The target is an RNA 2',3'-cyclic phosphodiesterase from unclassified Candidatus Micrarchaeota.

Target sequence: MMLFFAVELPDEVRERIFEAGRELEGKGISLVKKENLHITLKFIGEKSEHDAREIIKKASEISFESFSVRVVGVGAFPNERNARVIWVGAQADGLGELAHKIEEALEMEKEKFVGHITVARVKARVDLSEFFEKNKKAEFGEFLVNAFTLKKSTLSSQGALYENAGEFLREGKGRE

Starting minibinder sequence: MSDDEIIKLLKELIKTLDPSGFDILEDKMPKYYASGDKELFNIFFSLYNEFLDKEFDKYKKKR

In silico complex, binder last:
Amino acid sequence: MMLFFAVELPDEVRERIFEAGRELEGKGISLVKKENLHITLKFIGEKSEHDAREIIKKASEISFESFSVRVVGVGAFPNERNARVIWVGAQADGLGELAHKIEEALEMEKEKFVGHITVARVKARVDLSEFFEKNKKAEFGEFLVNAFTLKKSTLSSQGALYENAGEFLREGKGRE
Amino acid sequence: MSDDEIIKLLKELIKTLDPSGFDILEDKMPKYYASGDKELFNIFFSLYNEFLDKEFDKYKKKR
């Protein structure tokens, strides 16, 4: 099973991001489904059910304090004039700290954390300078994080299907 | 997983149009961009472009 850790977005934030992306429809751009919007904390990879249960056990021992995430700004890869991927920023020191706790608990290599949400994919070179100018000060919301999830990615006829393989509350070990 | 192991996995996911390839690419690309690792960014972005092109061609056939 293909696994990654994520923070889920509240419906209000999903809706605001999706609404901002609607002006991009019909320009050779594929929007990420509203229900699939998320903040990746750490990609894990392909794991057996046994290894997934061990990962869940280790992750349930992580203790963290609740923190707010500010969802603000837009960006593109490789750049705004030649965009192939469009993302929204997710700002909080707590996101990077949580990602590093996951890395430590699973004895994974430490990576620089970048809080982001992928919102659209672009077929060909498109100049989106006007979109970025319009949205450079856009705020998509602020929300409290008190849990993170282990996601299972599955291939479906409709694209990626994400299922929750585990949920981890800010209390950590007190529930084991 | 090493970067080499991830690249091998991505190549297989691209062949099968498995959307898990986007999960990997979209996790790694911001990190390489922010760290200034131009070599890894270019390698992964090349794979990203290949995957995007194939995904779009699949949609084109389906209309």

All structures and effects described here are computed predictions, and no binding was measured.

## Variant 1: S35E, F45L

With S35E in binder helix 2 and F45L in helix 3, predicted affinity is higher than for the starting design. The serine only grazes target K112, whereas the longer, oppositely charged glutamate lies against it. Leucine keeps the phenylalanine's contact with target P78 but leaves R84, and binder E55 gains a salt bridge to target K123. Either mutation could be responsible, and the pair becomes the running best.

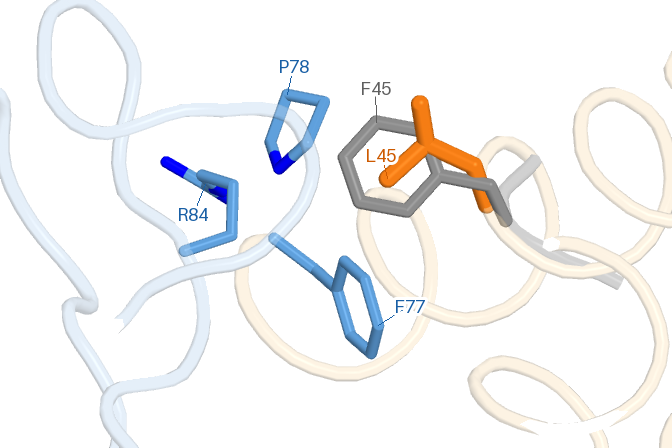
F45L near target F77, P78 and R84, with the old side chain gray, the new one orange and target residues blue. Only one of the repeated predictions is pictured each time, with dashes for its possible hydrogen bonds; the description keeps to bonds found in a majority of the models.

## Variant 2: K31Y, F41W

K31Y (helix 2) with F41W (helix 3) is predicted to bind much worse than the running best. No reliable pose emerges. Tyrosine cannot reproduce the lysine's salt bridge to target E111, and tryptophan may be too large where phenylalanine meets target F77. Neither is kept.

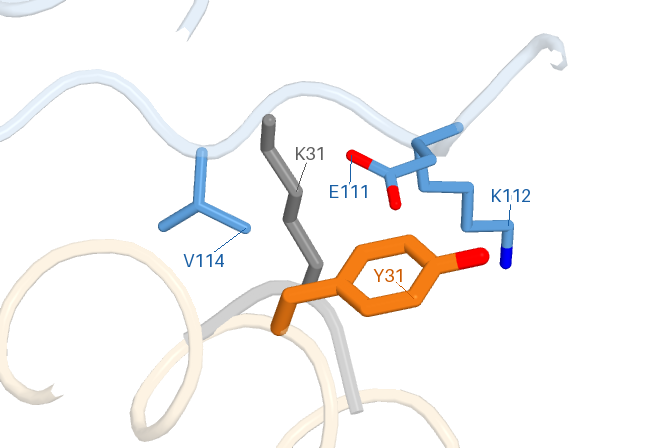
K31Y with target E111, K112 and V114.

## Variant 3: E26F, N49Q

For E26F (helix 2) with N49Q (helix 3), predicted binding is sharply reduced. The binder cannot be placed with confidence. Phenylalanine lacks the carboxylate with which E26 pairs with target R121 and hydrogen-bonds to T118, while glutamine may overreach the hydrogen bond from N49 to target R84. Both are discarded.

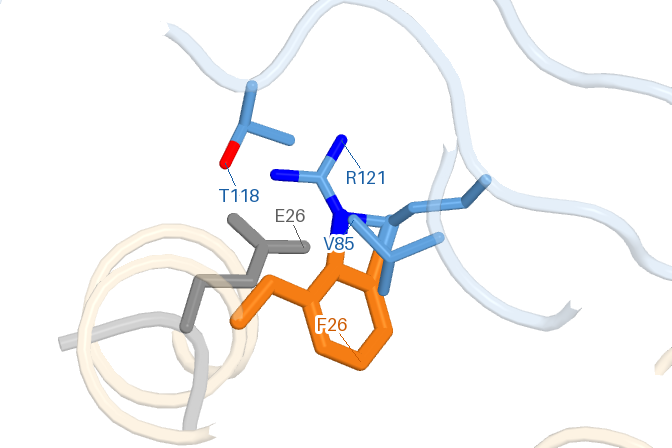
E26F with target V85, T118 and R121.

## Variant 4: D27Y, P30A, Y33L

Together, D27Y, P30A and Y33L in helix 2 leave predicted binding essentially unchanged. Tyrosine replaces an aspartate unfavorably close to target E111, hydrogen-bonds to that glutamate and adds contact with T40 and K42. Alanine loses the proline's contact with target H116, leucine stays on F77, and binder D23 loses its hydrogen bond to target S153. Gains and losses may cancel, and the running best stands.

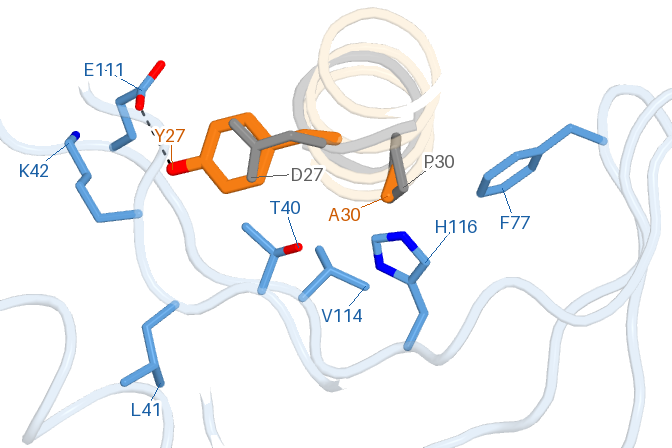
D27Y and P30A with target T40, K42, F77, E111, V114 and H116.

## Variant 5: F22H, D23Y, I24M

The helix 2 mutations F22H, D23Y and I24M are predicted to be very harmful as a set. The modelled pose is too uncertain to show new contacts. In the running best, F22 rests on target R121, D23 hydrogen-bonds to S153 and Y162, and I24 meets F43. A bulky ring may not fit the polar site at position 23, but the cause is unresolved and none is retained.

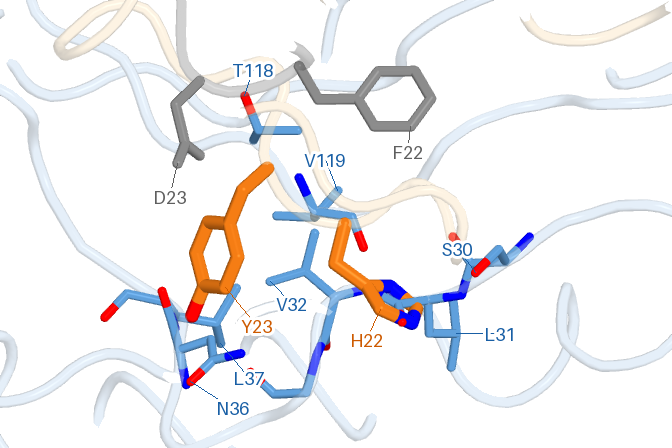
D23Y and F22H, laid onto the earlier design's pose, near target S30, V32, N36, L37 and T118.

## Variant 6: P19R, E55Q

Predicted affinity after P19R (helix 2) and E55Q (helix 3) is far lower. Arginine abandons the proline's nonpolar contacts with target L155 and A160, touches G159 and brings positive charge near R121, which plausibly repels it. Glutamine loses the salt bridge to target K123 and finds no lasting partner. The pair is dropped.

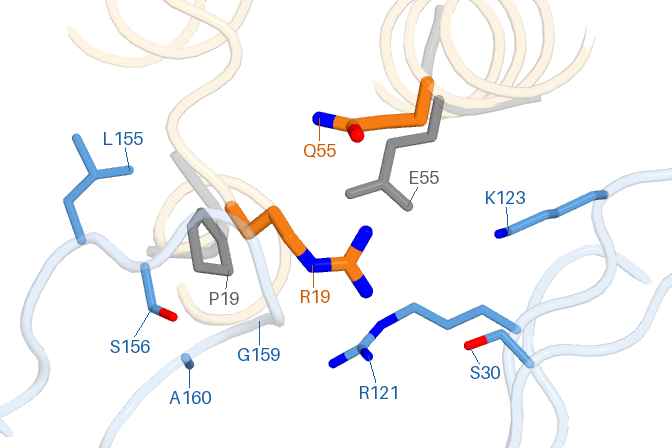
P19R and E55Q with target R121, K123, L155, G159 and A160.

## Variant 7: F22M, L45E

A design carrying F22M (helix 2) and L45E (helix 3) is predicted to bind far worse. The new residues keep the old partners, target R121 and P78 respectively. However, methionine offers arginine no aromatic face, and a carboxylate is probably a poor neighbor for proline. Binder D23 also loses its hydrogen bond to target S153. The running best is unaltered.

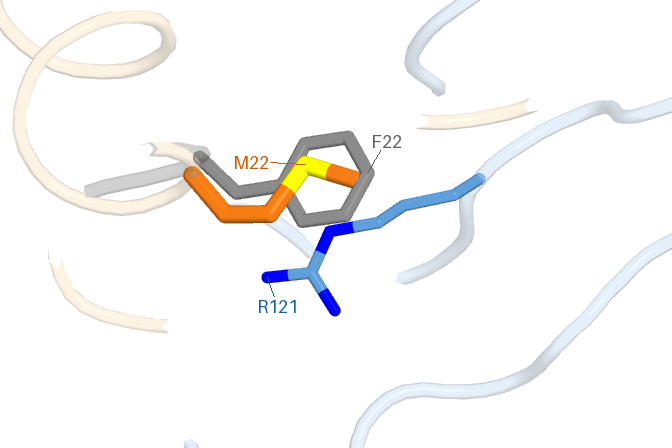
F22M against target R121.

## Variant 8: D18W, N49G

Combining D18W, in the loop before helix 2, with N49G in helix 3 greatly reduces predicted binding. No dependable pose is found. Tryptophan adds bulk where aspartate only brushes target L155. Glycine removes the side chain that hydrogen-bonds to target R84 and may also loosen the helix. Neither goes forward.

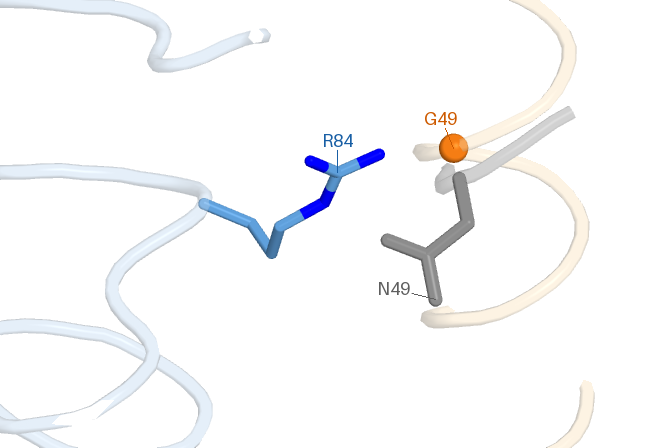
N49G beside target R84.

## Variant 9: I24V, E35Q

With I24V and E35Q, both in helix 2, predicted affinity is lower. Valine still meets target F43 and glutamine still meets K112, so the partners alone do not explain the decline. A smaller hydrophobic surface, or the loss of negative charge beside the lysine, might. I24 and E35 stay.

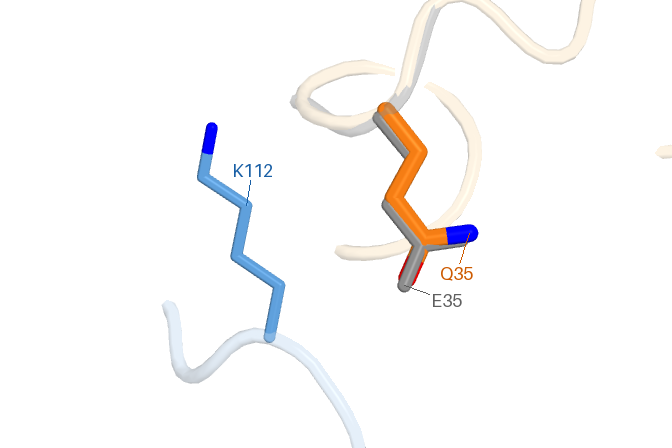
E35Q against target K112.

## Variant 10: D27Q, K31R

D27Q and K31R in helix 2 are jointly predicted to be very harmful. Glutamine replaces the repulsion from target E111 with a hydrogen bond and adds contact with T40. Arginine preserves the salt bridge to E111 and reaches target K112. These seemingly favorable contacts do not account for the result, and both mutations are set aside.

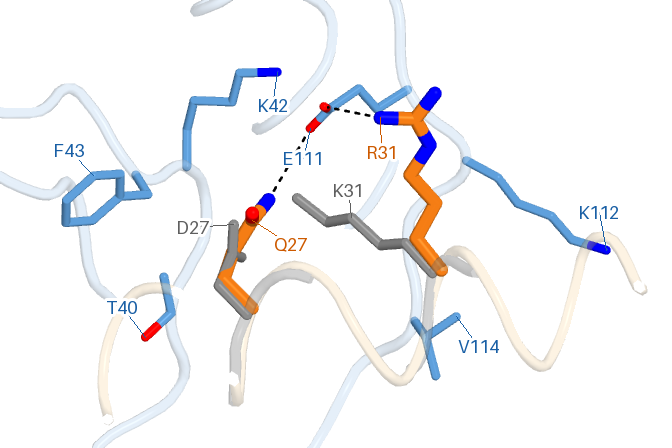
K31R and D27Q with target T40, K42, F43, E111, K112 and V114.

## Variant 11: E26D, M29F

When helix 2 carries E26D and M29F, predicted binding is strongly reduced. Aspartate retains the polar bonds to target H116, T118 and R121 but no longer reaches V85. Phenylalanine engages target F77 more than methionine does, while binder F41 loses that contact. A shorter reach or crowding around F77 could be the cause. Neither is adopted.

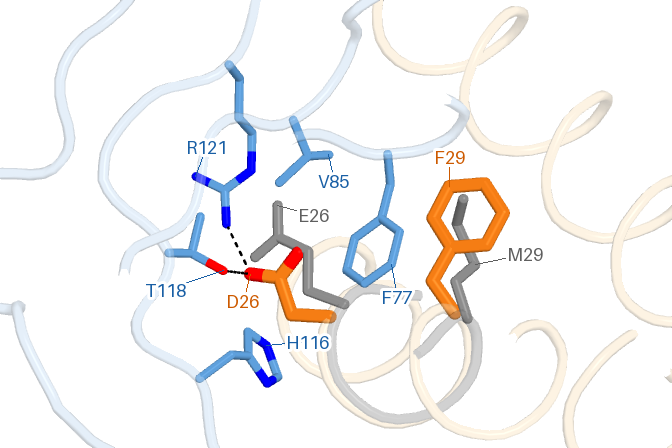
E26D and M29F with target F77, V85, H116, T118 and R121.

## Variant 12: A34V, Y48I

The pair A34V (helix 2) and Y48I (helix 3) is predicted to bind much worse. Valine adds target V114 to the alanine's contact with K112, while isoleucine keeps V85 but loses the tyrosine's contact with R84. The missing ring may matter, as may the weaker helix preference of β-branched residues. The running best remains.

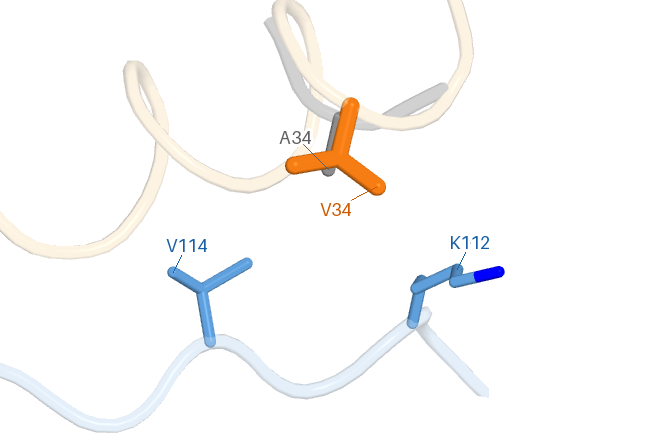
A34V with target K112 and V114.

## Variant 13: K28R, E55L

K28R (helix 2) plus E55L (helix 3) gives a far lower predicted affinity. Arginine maintains the salt bridge to target E111, whereas leucine gives up the one to K123. Binder E26 and Y48 also lose contact with target V85 and R84, respectively, so the cost may be spread across the interface. Both mutations are rejected.

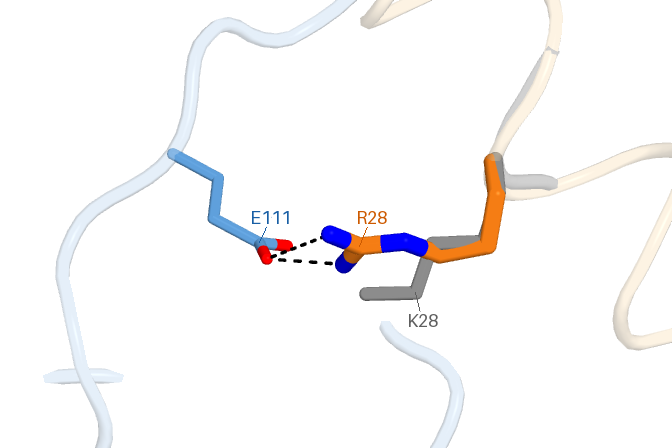
K28R beside target E111.

## Variant 14: L17W, D18E

For the loop mutations L17W and D18E, predicted binding is greatly reduced. Both longer side chains settle against target L155, which their predecessors hardly reach. Farther away, binder D53 switches its salt bridge from target R84 to K123, and E55 loses its own to K123. The added bulk may shift how the binder sits, and it is not kept.

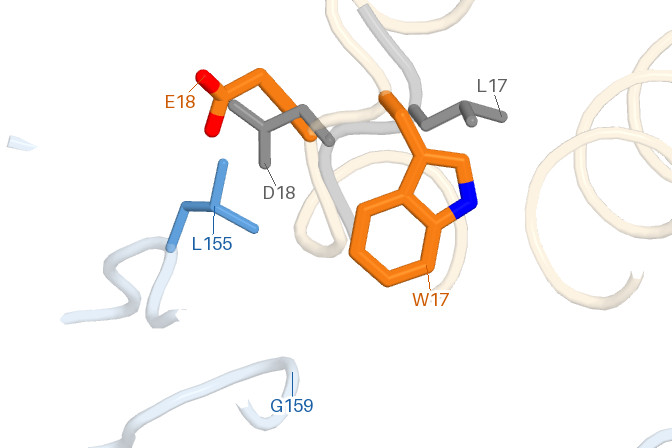
L17W and D18E with target L155 and G159.

## Variant 15: D23N, D27Y

With D23N and D27Y in helix 2, predicted binding is improved. Asparagine keeps the hydrogen bond to target Y162, though not the one to S153. Tyrosine spreads over target T40, K42 and F43 and replaces the repulsion from E111 with a hydrogen bond. This looks favorable, but D27Y brings no net gain in variant 4, so its companions appear to matter. The pair joins the running best.

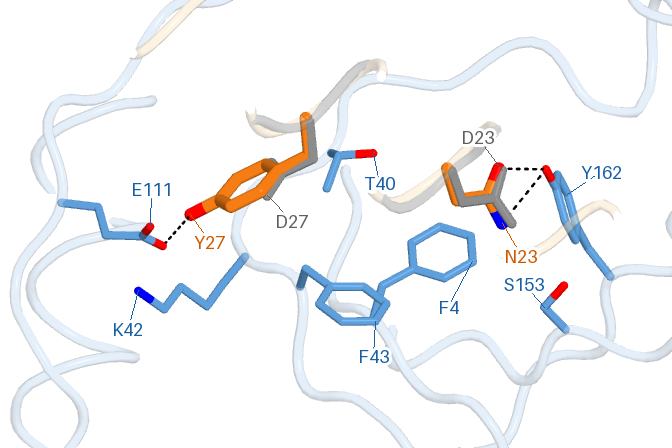
D27Y and D23N with target F4, T40, K42, F43, E111, S153 and Y162.

## Variant 16: S20I, P30A, E55Y

Adding S20I and P30A (helix 2) and E55Y (helix 3) yields a design predicted to bind better. Isoleucine trades the serine's hydrogen bond to target S153 for a largely hydrophobic fit against M2, F4, S153 and Y162. Alanine keeps the proline's contacts with target F77, V114 and H116 and may steady the helix. Tyrosine has no stable partner, so the salt bridge to target K123 is dispensable here, and its loss may not explain variants 6 and 13. All three are carried forward, with their individual effects unresolved.

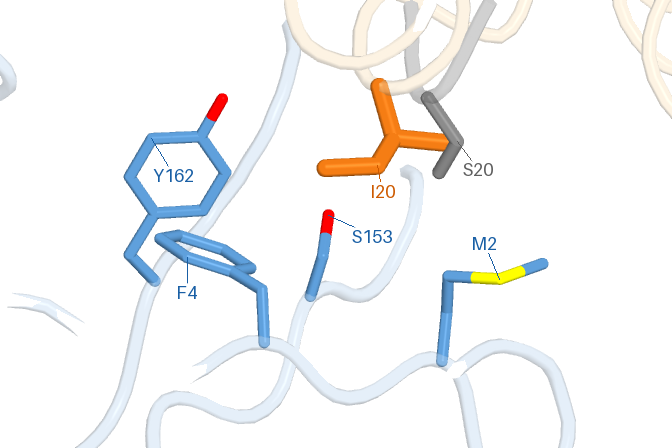
S20I with target M2, F4, S153 and Y162.

## Variant 17: P19V, M29L

P19V and M29L in helix 2 are together predicted to be harmless, with no clear gain. Valine keeps the proline's contact with target A160 but leaves L155 and G159, and leucine takes the methionine's place on F77. Both sites seem to tolerate these uncharged, nonpolar replacements. The running best does not change.

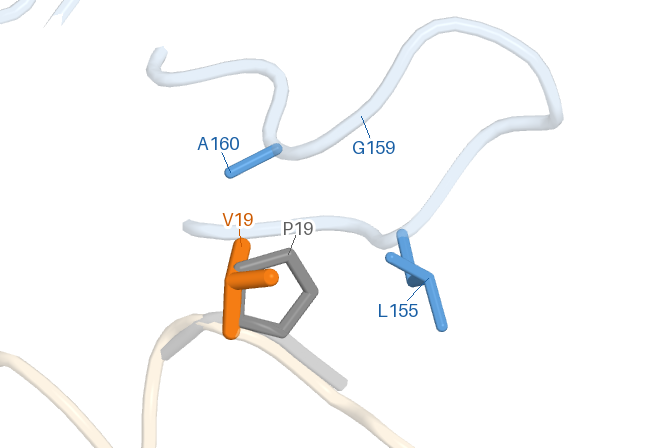
P19V with target L155, G159 and A160.

## Overall best design

Variant 16 is the best overall, carrying S20I, D23N, D27Y, P30A, S35E, F45L and E55Y. It has a confidently modelled interface and is predicted to bind far better than the starting design.

Final sequence: MSDDEIIKLLKELIKTLDPIGFNILEYKMAKYYAEGDKELFNIFLSLYNEFLDKYFDKYKKKR

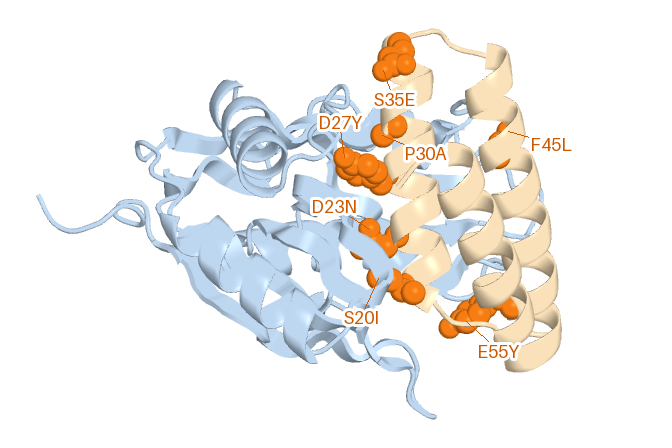
The final complex, with the target pale blue, the binder pale orange and side chains that differ from the start as orange spheres.

## What the target wants

Mutations were only tested in combination, so preferences at single positions are inferences. Along binder helix 2, the predictions favor a hydrophobic residue at 20 against target M2, F4 and Y162, and a compact polar residue at 23, where the final asparagine hydrogen-bonds to target H38 and T40. Target R121 is matched by binder F22 and E26. Target E111 suits a hydrogen-bonding tyrosine at 27 and lysines at 28 and 31, while target K112 suits a glutamate at 35.

Around target F77 and P78, the predictions favor largely nonpolar side chains, supplied by binder M29, A30, Y33, F41 and L45. In helix 3, Y48 covers target R84 and V85, N49 and D53 give R84 polar partners, and L52 and F56 rest on target K123. Position 55 need not hold a salt bridge.

The predictions argue against positive charge at binder position 19, an acid at 45, and tryptophan at 17, 18 or 41. Every variant replacing F22, E26, K31 or N49 is predicted to bind far worse, even where the substitution is conservative, so these residues are best left in place.